# Stepwise mutation of a minibinder against a sensor histidine kinase

The target was a sensor histidine kinase from Actinomycetes, possibly a single domain of it.

Target sequence: MRAAGLDPTLRVEGTVRPLSPGVELSAYRIVQEALSNVLRHAPGAETGVVLTYTRDALHLRVVNAPAVLPAGPSPGSGHGLTDMRERAAMLGGDLATGPAPDGGYEVTATLPDAPSSTPAPPVPPVPSAPPASGKEPRS

Starting binder sequence: SNDPYAAAIEFFAAILTVAIEFVKENPDEPLTLRLRVFVNADDEGGGKKKIDISMTFRITPDNGEEVAEKALREFIEKLRQQ

Computed backbone of the complex, before any changes:
């Protein structure tokens, strides 16, 4: 029987503020997937999760040390972070993954989210009517 | 919500949820969760918050939600004390 372990350190830095729902969900999913990968591939490894709020973005960093315990098989885990890279790109951000300098693994993401109101993109197949007739603008 | 730390609370909960789901999927492998939380952040009102806490839990299929609720309440209490 193998002992399972997860050793996360959560750091929150910067000036905290509400995030847009799309950024919040993507960040949540990235952290979930990264930590699930630690459990599968590097059980027991010390893992850092850093959330850094800047004026224009949320920055995510998930880094795990090399495994402390033997890793089990990793069924079905090949696509999650690739999918998350596409999610980050859809928000105008990026996600990078790769080996960490200490022999572990690193996931980093930058998810743009300026605090000022951003107009919703127009819906292109309908005439260029003012947004008030096609959408209810918010003040 | 209007709470500037709402996202941090949700991410804390996400860590717990990953642990709980792992144990439910692997019920013969109890999980030791060694969680440390550092908050070193400002808020929009000019306040500054520094939190440094450590928690260790043994999570089983039967206790995971109770453990998570207790851990989350402790984190929220620390956030509110300052």
């Amino acid at each position: 029987m193998r002992a399972a372990g997860l050793d996360p350190t959560l750091r929150v830095e910067g000036t905290v503020r509400p995030l847009s729902p799309g950024v919040e969900l993507s960040a949540y999913r990235i952290v979930q997937e990264a930590l699930s990968n630690v459990l599968r591939h590097a059980p027991g490894a010390e893992t850092g999760v850093v959330l850094t709020y800047t004026r224009d973005a949320l920055h995510l960093r998930v880094v795990n040390a090399p495994a402390v315990l033997p890793a089990g098989p990793s069924p079905g885990s090949g696509h999650g972070l690739t999918d998350m890279r596409e999610r980050a790109a859809m928000l105008g951000g990026d996600l990078a993954t790769g080996p960490a300098p200490d022999g572990g693994y690193e996931v980093t993401a930058t998810l743009p989210d300026a605090p000022s109101s951003t107009p919703a993109p127009p819906v292109p197949p309908v005439p260029s009517a003012p947004p008030a007739s096609g959408k209810e603008p918010r003040s | 919500s209007n709470d500037p730390y709402a996202a941090a609370i949700e991410f804390f909960a996400a860590i717990l949820t990953v642990a709980i789901e792992f144990v439910k999927e692997n019920p013969d492998e109890p999980l030791t969760l060694r969680l440390r939380v550092f908050v070193n952040a400002d808020d929009e009102g000019g306040g500054k918050k520094k939190i440094d806490i450590s928690m260790t839990f043994r999570i089983t299929p039967d206790n995971g939600e109770e453990v998570a609720e207790k851990a989350l309440r402790e984190f929220i209490e620390k956030l509110r004390q300052q």

All structures and binding outcomes here were predictions drawn from a modelled interface, not measurements.

## P to D at position 4, R to F at position 34 and R to S at position 36

Judged against the starting design, the first parent, these mutations conferred greatly diminished predicted binding. The binder's strand residues R34 and R36 had formed backbone hydrogen bonds with target L6, P8 and L10. Their replacements paired with target T47 and V49 in a different pose, while loop residue 4 loosened from target V16. No single mutation could be blamed.

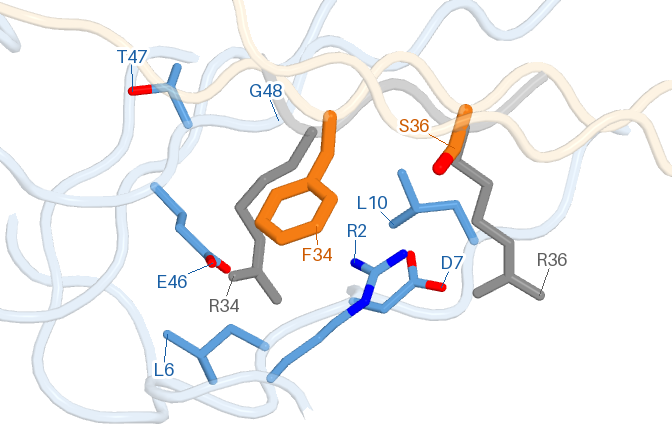
R to F at position 34 and R to S at position 36 near target L6, D7 and T47, with the old binder overlaid on the new pose (old side chains gray, new orange, target residues blue). The close-ups each come from a single predicted structure, whose polar contacts are dashed; the text follows the consensus of the predictions, so the two can differ.

## E to Y at position 29, F to E at position 38 and V to I at position 39

In this variant, the binder's modelled hold was essentially unchanged. Its loop residue Y29 gained packing against target R2, A4 and P73, while its D42 lost contacts. Binder E38 and I39 preserved the strand's interactions with target T9 to V12, suggesting that backbone pairing mattered more here than an aromatic ring.

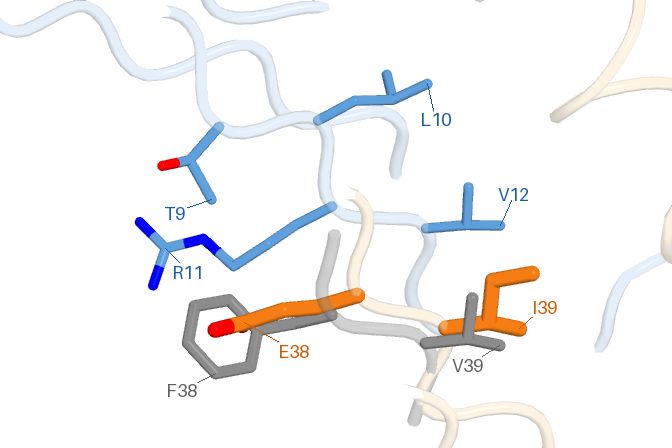
F to E at position 38 and V to I at position 39, beside target T9 to V12.

## E to W at position 29

The variant with E to W at position 29 was predicted to bind about as tightly as the parent. Glutamate had only grazed target A4, whereas the broad indole lay against target R2, G72 and P73. Extra contact at this loop apparently added little.

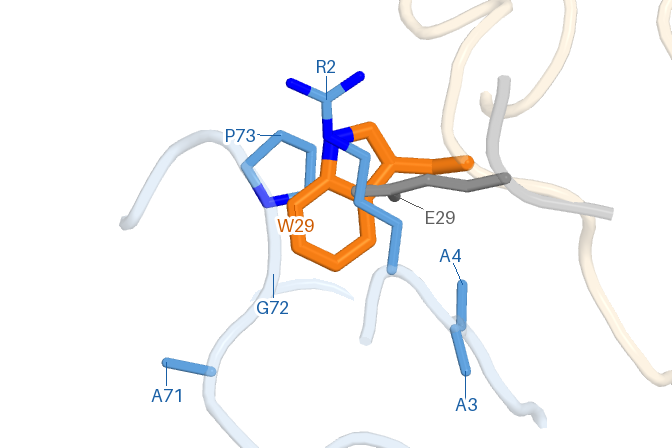
E to W at position 29, with target R2, G72 and P73.

## A to F at position 8, F to W at position 12 and R to I at position 34

The modelled interaction suffered severely under these mutations. On the binder's helix, F8 still only brushed target L10, and W12 lost even that slight contact. Binder I34 retained the interactions with target L6 and D7, although binder P4 slipped from target V16. These small changes did not explain so large a loss.

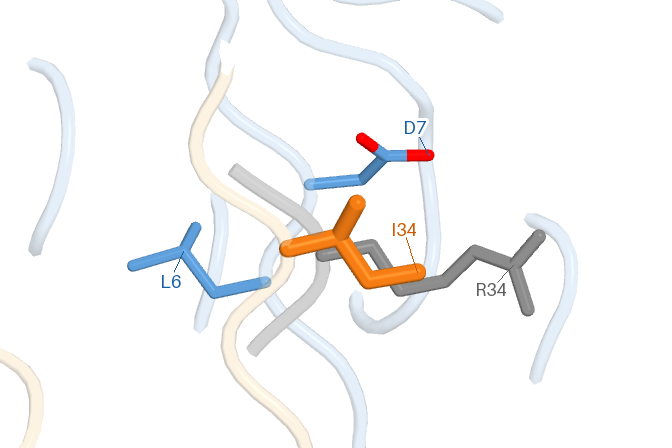
R to I at position 34, with target L6 and D7.

## A to I at position 8

Changing A to I at position 8 left predicted binding much as it was. Alanine had scarcely reached target L10, while the longer isoleucine packed against target V12. A salt bridge also appeared between binder E29 and target R2, without net benefit, and the starting design remained the parent.

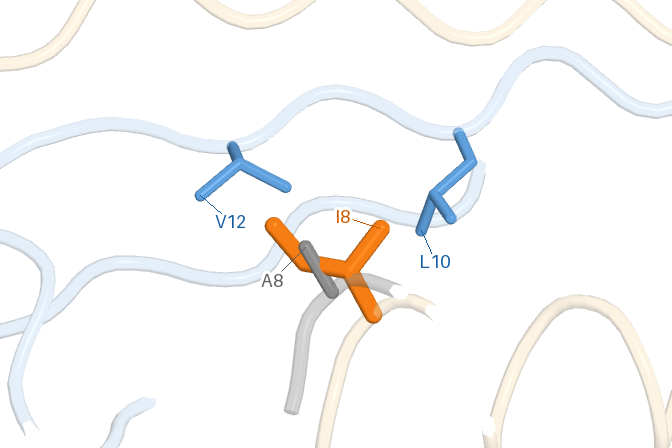
A to I at position 8, with target L10 and V12.

## T to E at position 17, T to P at position 32 and D to P at position 42

The complex bearing these mutations was predicted to be tighter than the parent's. On the binder's helix, T17 had only skimmed target Y28 and Q32, whereas the longer glutamate hydrogen-bonded to both. Binder P32, lacking an amide hydrogen, gave up the backbone bond to target A4 but kept that to L6 and rested against G5. Binder P42 abandoned the loop's contacts with target G14 to V16, while binder A7 gained packing against target V16 and Y53.

The gain could not be assigned to one mutation, and all three were carried forward in the new parent.

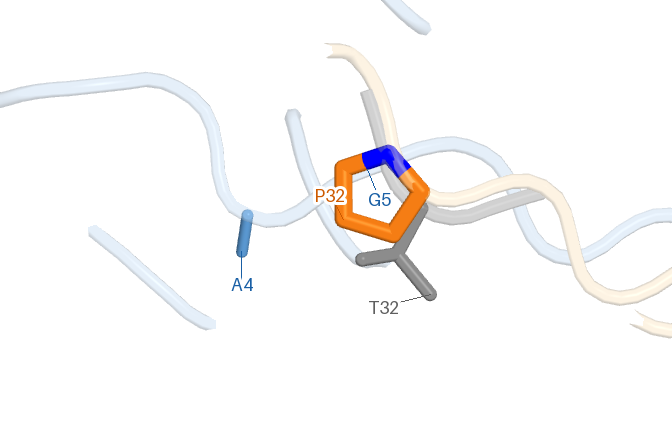
T to P at position 32, with target A4 and G5.

## F to Y at position 11, L to N at position 31 and R to H at position 36

Relative to the new parent, these mutations sharply diminished predicted binding, and the binder could not be placed reliably. Its F11 had nestled among target L10, A27, Y28, V31 and L51, its L31 against target G5 and L39, and its R36 along the target's strand. Adding a hydroxyl and an amide at largely nonpolar sites was plausibly costly, although no mutation was tested alone.

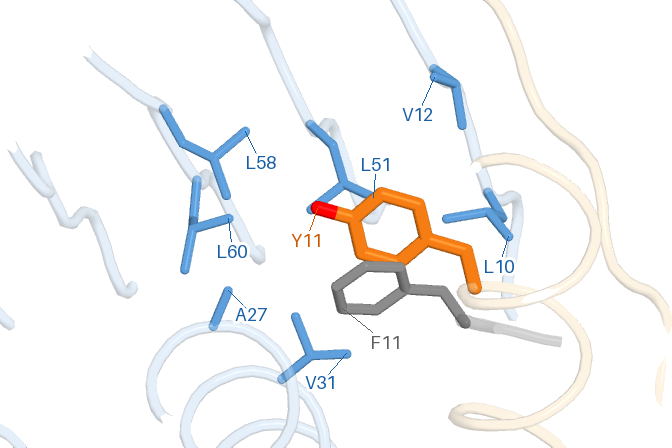
F to Y at position 11, with the variant overlaid on the parent's pose near target L10, A27, V31 and L51.

## A to R at position 13, I to V at position 15 and F to E at position 38

With these mutations, the binder's computed hold stayed about the same. Its R13 reached target Y28, which alanine had hardly touched, while its shorter V15 kept target P8 but lost L35. Binder E38 remained paired with target L10 but no longer with V12. Gains and losses may have cancelled.

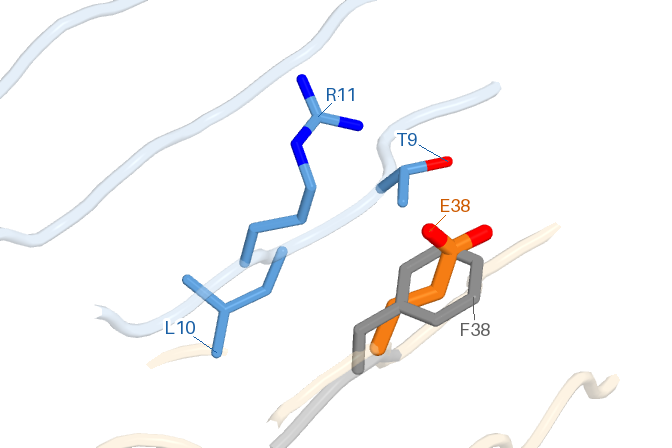
F to E at position 38, with target T9, L10 and R11.

## P to H at position 32

The variant with P to H at position 32 was expected to bind about as well as the parent. Histidine restored the backbone bond to target A4 and kept that to L6, but lost the packing against G5. Proline therefore seemed dispensable at this strand position.

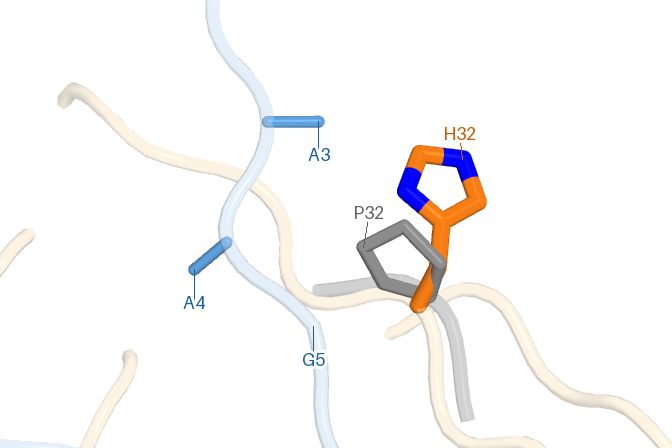
P to H at position 32, with target A3, A4 and G5.

## E to S at position 17

The predicted interaction was largely unaffected by E to S at position 17. The short serine still hydrogen-bonded to target Q32 but not to Y28, implying that the bond to the tyrosine contributed little.

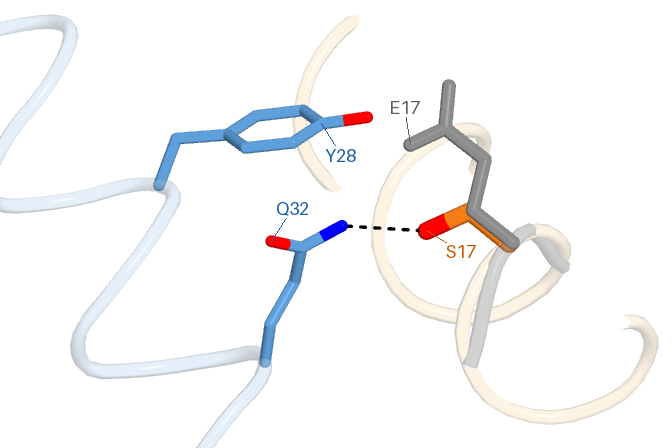
E to S at position 17, with target Y28 and Q32.

## R to L at position 36

The effect of R to L at position 36 was to weaken predicted binding. Leucine kept the backbone bonds to target P8 and L10 and the packing against T9, though binder A14 lost contact with target Q32. The local contacts offered no clear explanation, but arginine's charge may have complemented the nearby target D7.

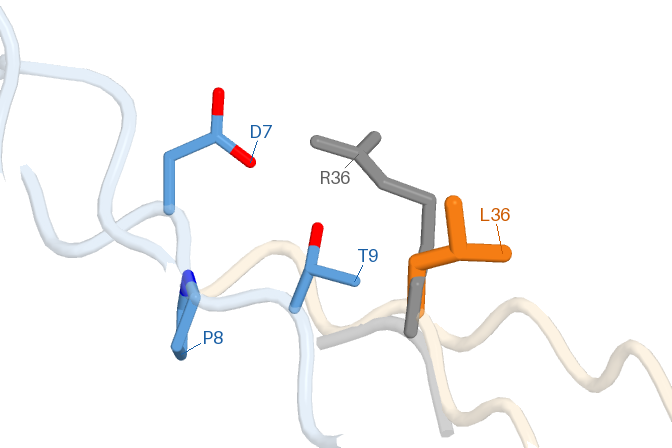
R to L at position 36, with target D7, P8 and T9.

## L to K at position 35

With L to K at position 35, the modelled complex was far looser. Leucine had packed against target P8, which lysine barely reached, and binder F11 lost contact with target A27 and Y28. A charge was probably ill suited to this nonpolar part of the interface.

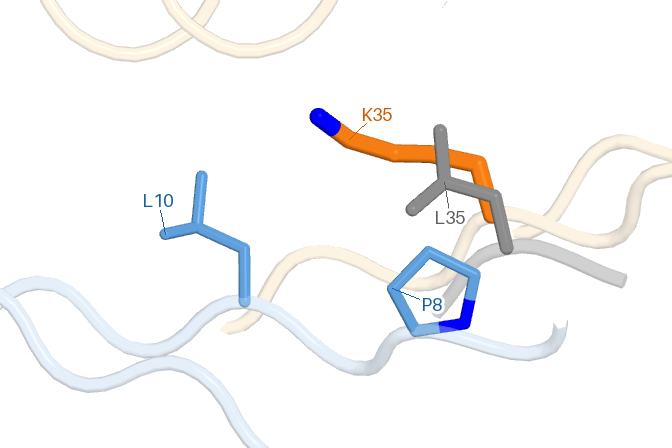
L to K at position 35, with target P8 and L10.

## L to E at position 33

Compared with the parent, L to E at position 33 conferred much poorer predicted binding. Leucine had covered target L6 and P8, whereas glutamate made no lasting contact, and binder P32 lost its backbone bond to target L6. This hydrophobic patch presumably could not compensate for stripping water from a carboxylate.

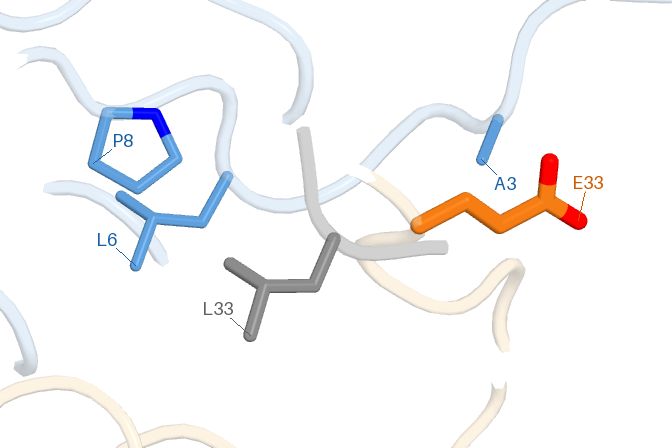
L to E at position 33, with target A3, L6 and P8.

## E to S at position 25

After E to S at position 25, the binder's expected hold was about the same. Glutamate had only grazed target R40, and serine found no stable partner, consistent with a peripheral helix position.

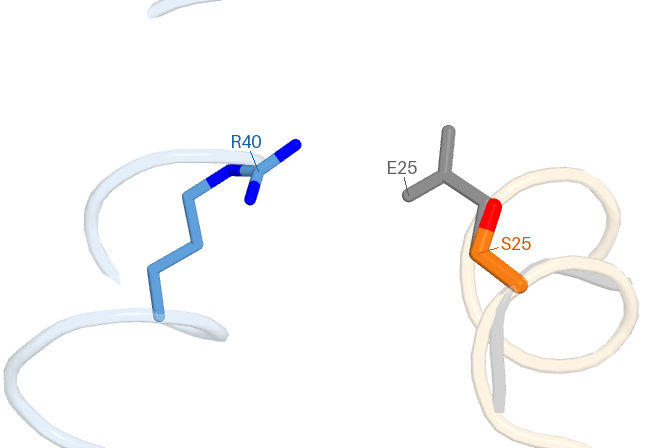
E to S at position 25, with target R40.

## F to Y at position 22

The variant with F to Y at position 22 bound about as tightly as the parent in the model. Both rings lay against target L39, so this part of the helix apparently had room for a hydroxyl.

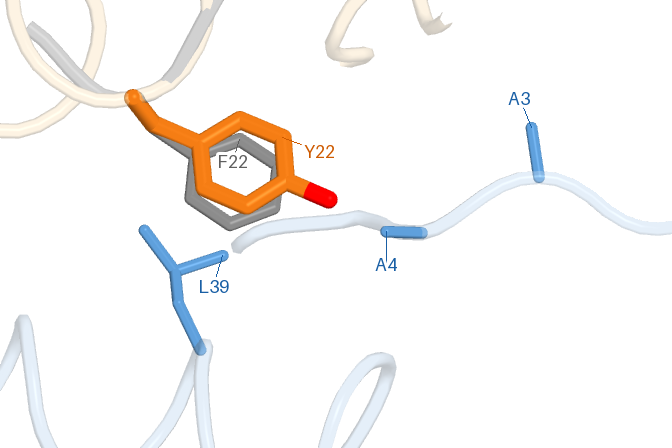
F to Y at position 22, with target A3, A4 and L39.

## N to R at position 2

The computed interaction was essentially unaffected by N to R at position 2. Asparagine had brushed target P18, and arginine made no persistent contact, suggesting that this terminal loop position mattered little.

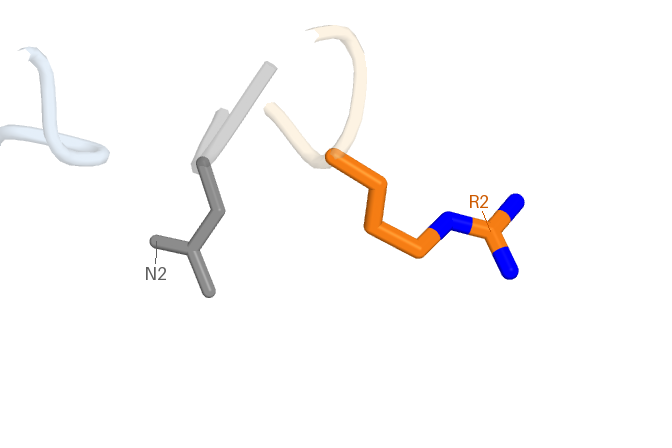
N to R at position 2, with the old binder overlaid on the new pose and no target residue near enough to draw.

## L to Y at position 33

Mutating L to Y at position 33 greatly weakened predicted binding. Tyrosine kept contact with target L6 but lost P8. Together with the glutamate result, this pointed to a site needing leucine's aliphatic shape and poorly tolerating polar groups.

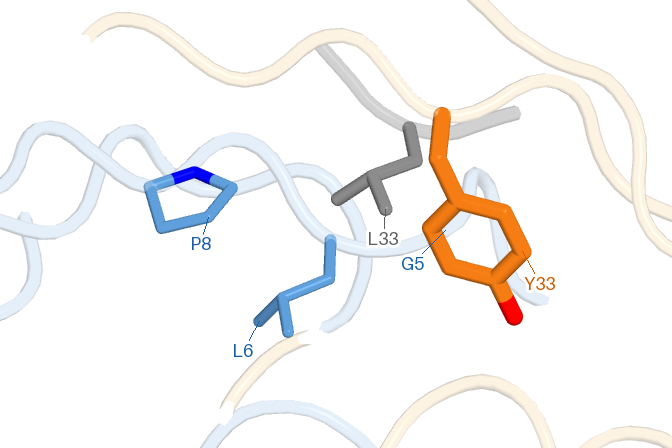
L to Y at position 33, with target G5, L6 and P8.

## A to Q at position 14, F to L at position 22 and K to T at position 48

The complex carrying these mutations was expected to be far looser than the parent's. Binder Q14 still packed against target Y28 and Q32 and hydrogen-bonded to the latter, binder L22 still met target L39, and position 48 remained out of steady contact. Binder E17 lost its bond to target Y28, and binder E29 its salt bridge to target R2. Both losses had been tolerated in other steps, so the cause remained unclear.

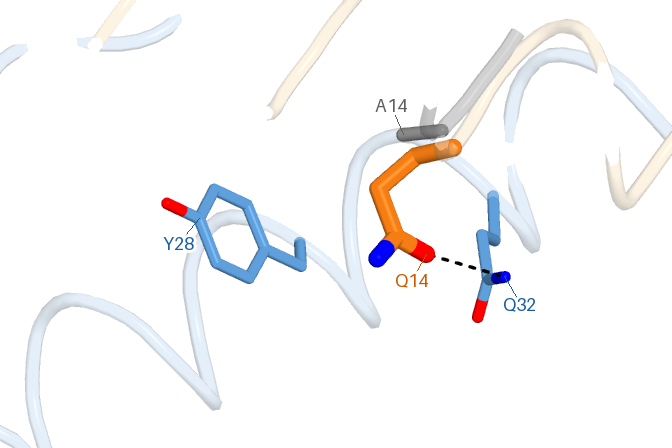
A to Q at position 14, with target Y28 and Q32.

## A to I at position 14

Judged against the parent, A to I at position 14 conferred improved predicted binding and was retained. Like alanine, isoleucine packed against target Y28 and Q32, although the backbone hydrogen bond to Q32 disappeared, as did the bond from binder E17 to target Y28. The larger, branched nonpolar side chain probably filled the space between the helices more completely.

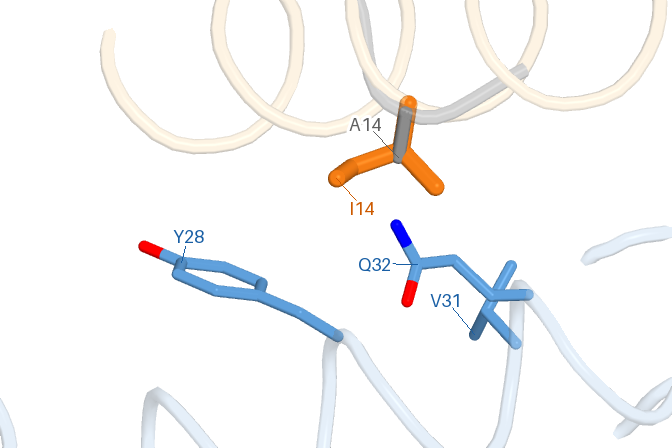
A to I at position 14, with target Y28, V31 and Q32.

## The final design and the target's preferences

The best design combined A to I at position 14, T to E at position 17, T to P at position 32 and D to P at position 42. It was predicted to bind far better than the starting design, with a confidently modelled interface.

Final binder sequence: SNDPYAAAIEFFAIILEVAIEFVKENPDEPLPLRLRVFVNAPDEGGGKKKIDISMTFRITPDNGEEVAEKALREFIEKLRQQ

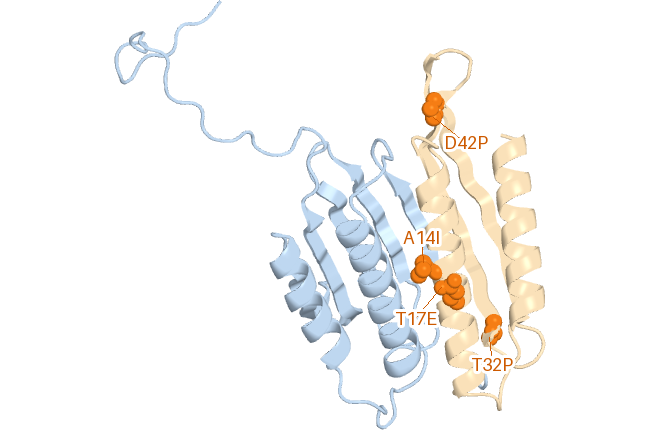
The final complex, with the target pale blue, the binder pale orange and side chains differing from the start as orange spheres.

The predictions favored a binder strand, positions 32 to 38, paired through its backbone with target L6 to V12. Along it, they preferred leucine at positions 33 and 35, against target P8, and arginine over leucine at position 36, while positions 32 and 38 were more permissive.

They also favored a nonpolar helix face, with binder F11 among target L10, A27, V31 and L51, binder I14 against target Y28 and Q32, and binder I15, V18 and F22 covering target L35 and L39. Position 17 accepted either glutamate or serine as a hydrogen-bond partner for target Q32.

Mutations at binder positions 2, 25 and 29 offered no predicted gain. The changes to avoid were glutamate or tyrosine at position 33, lysine at position 35 and, less certainly, polar groups at positions 11 and 31.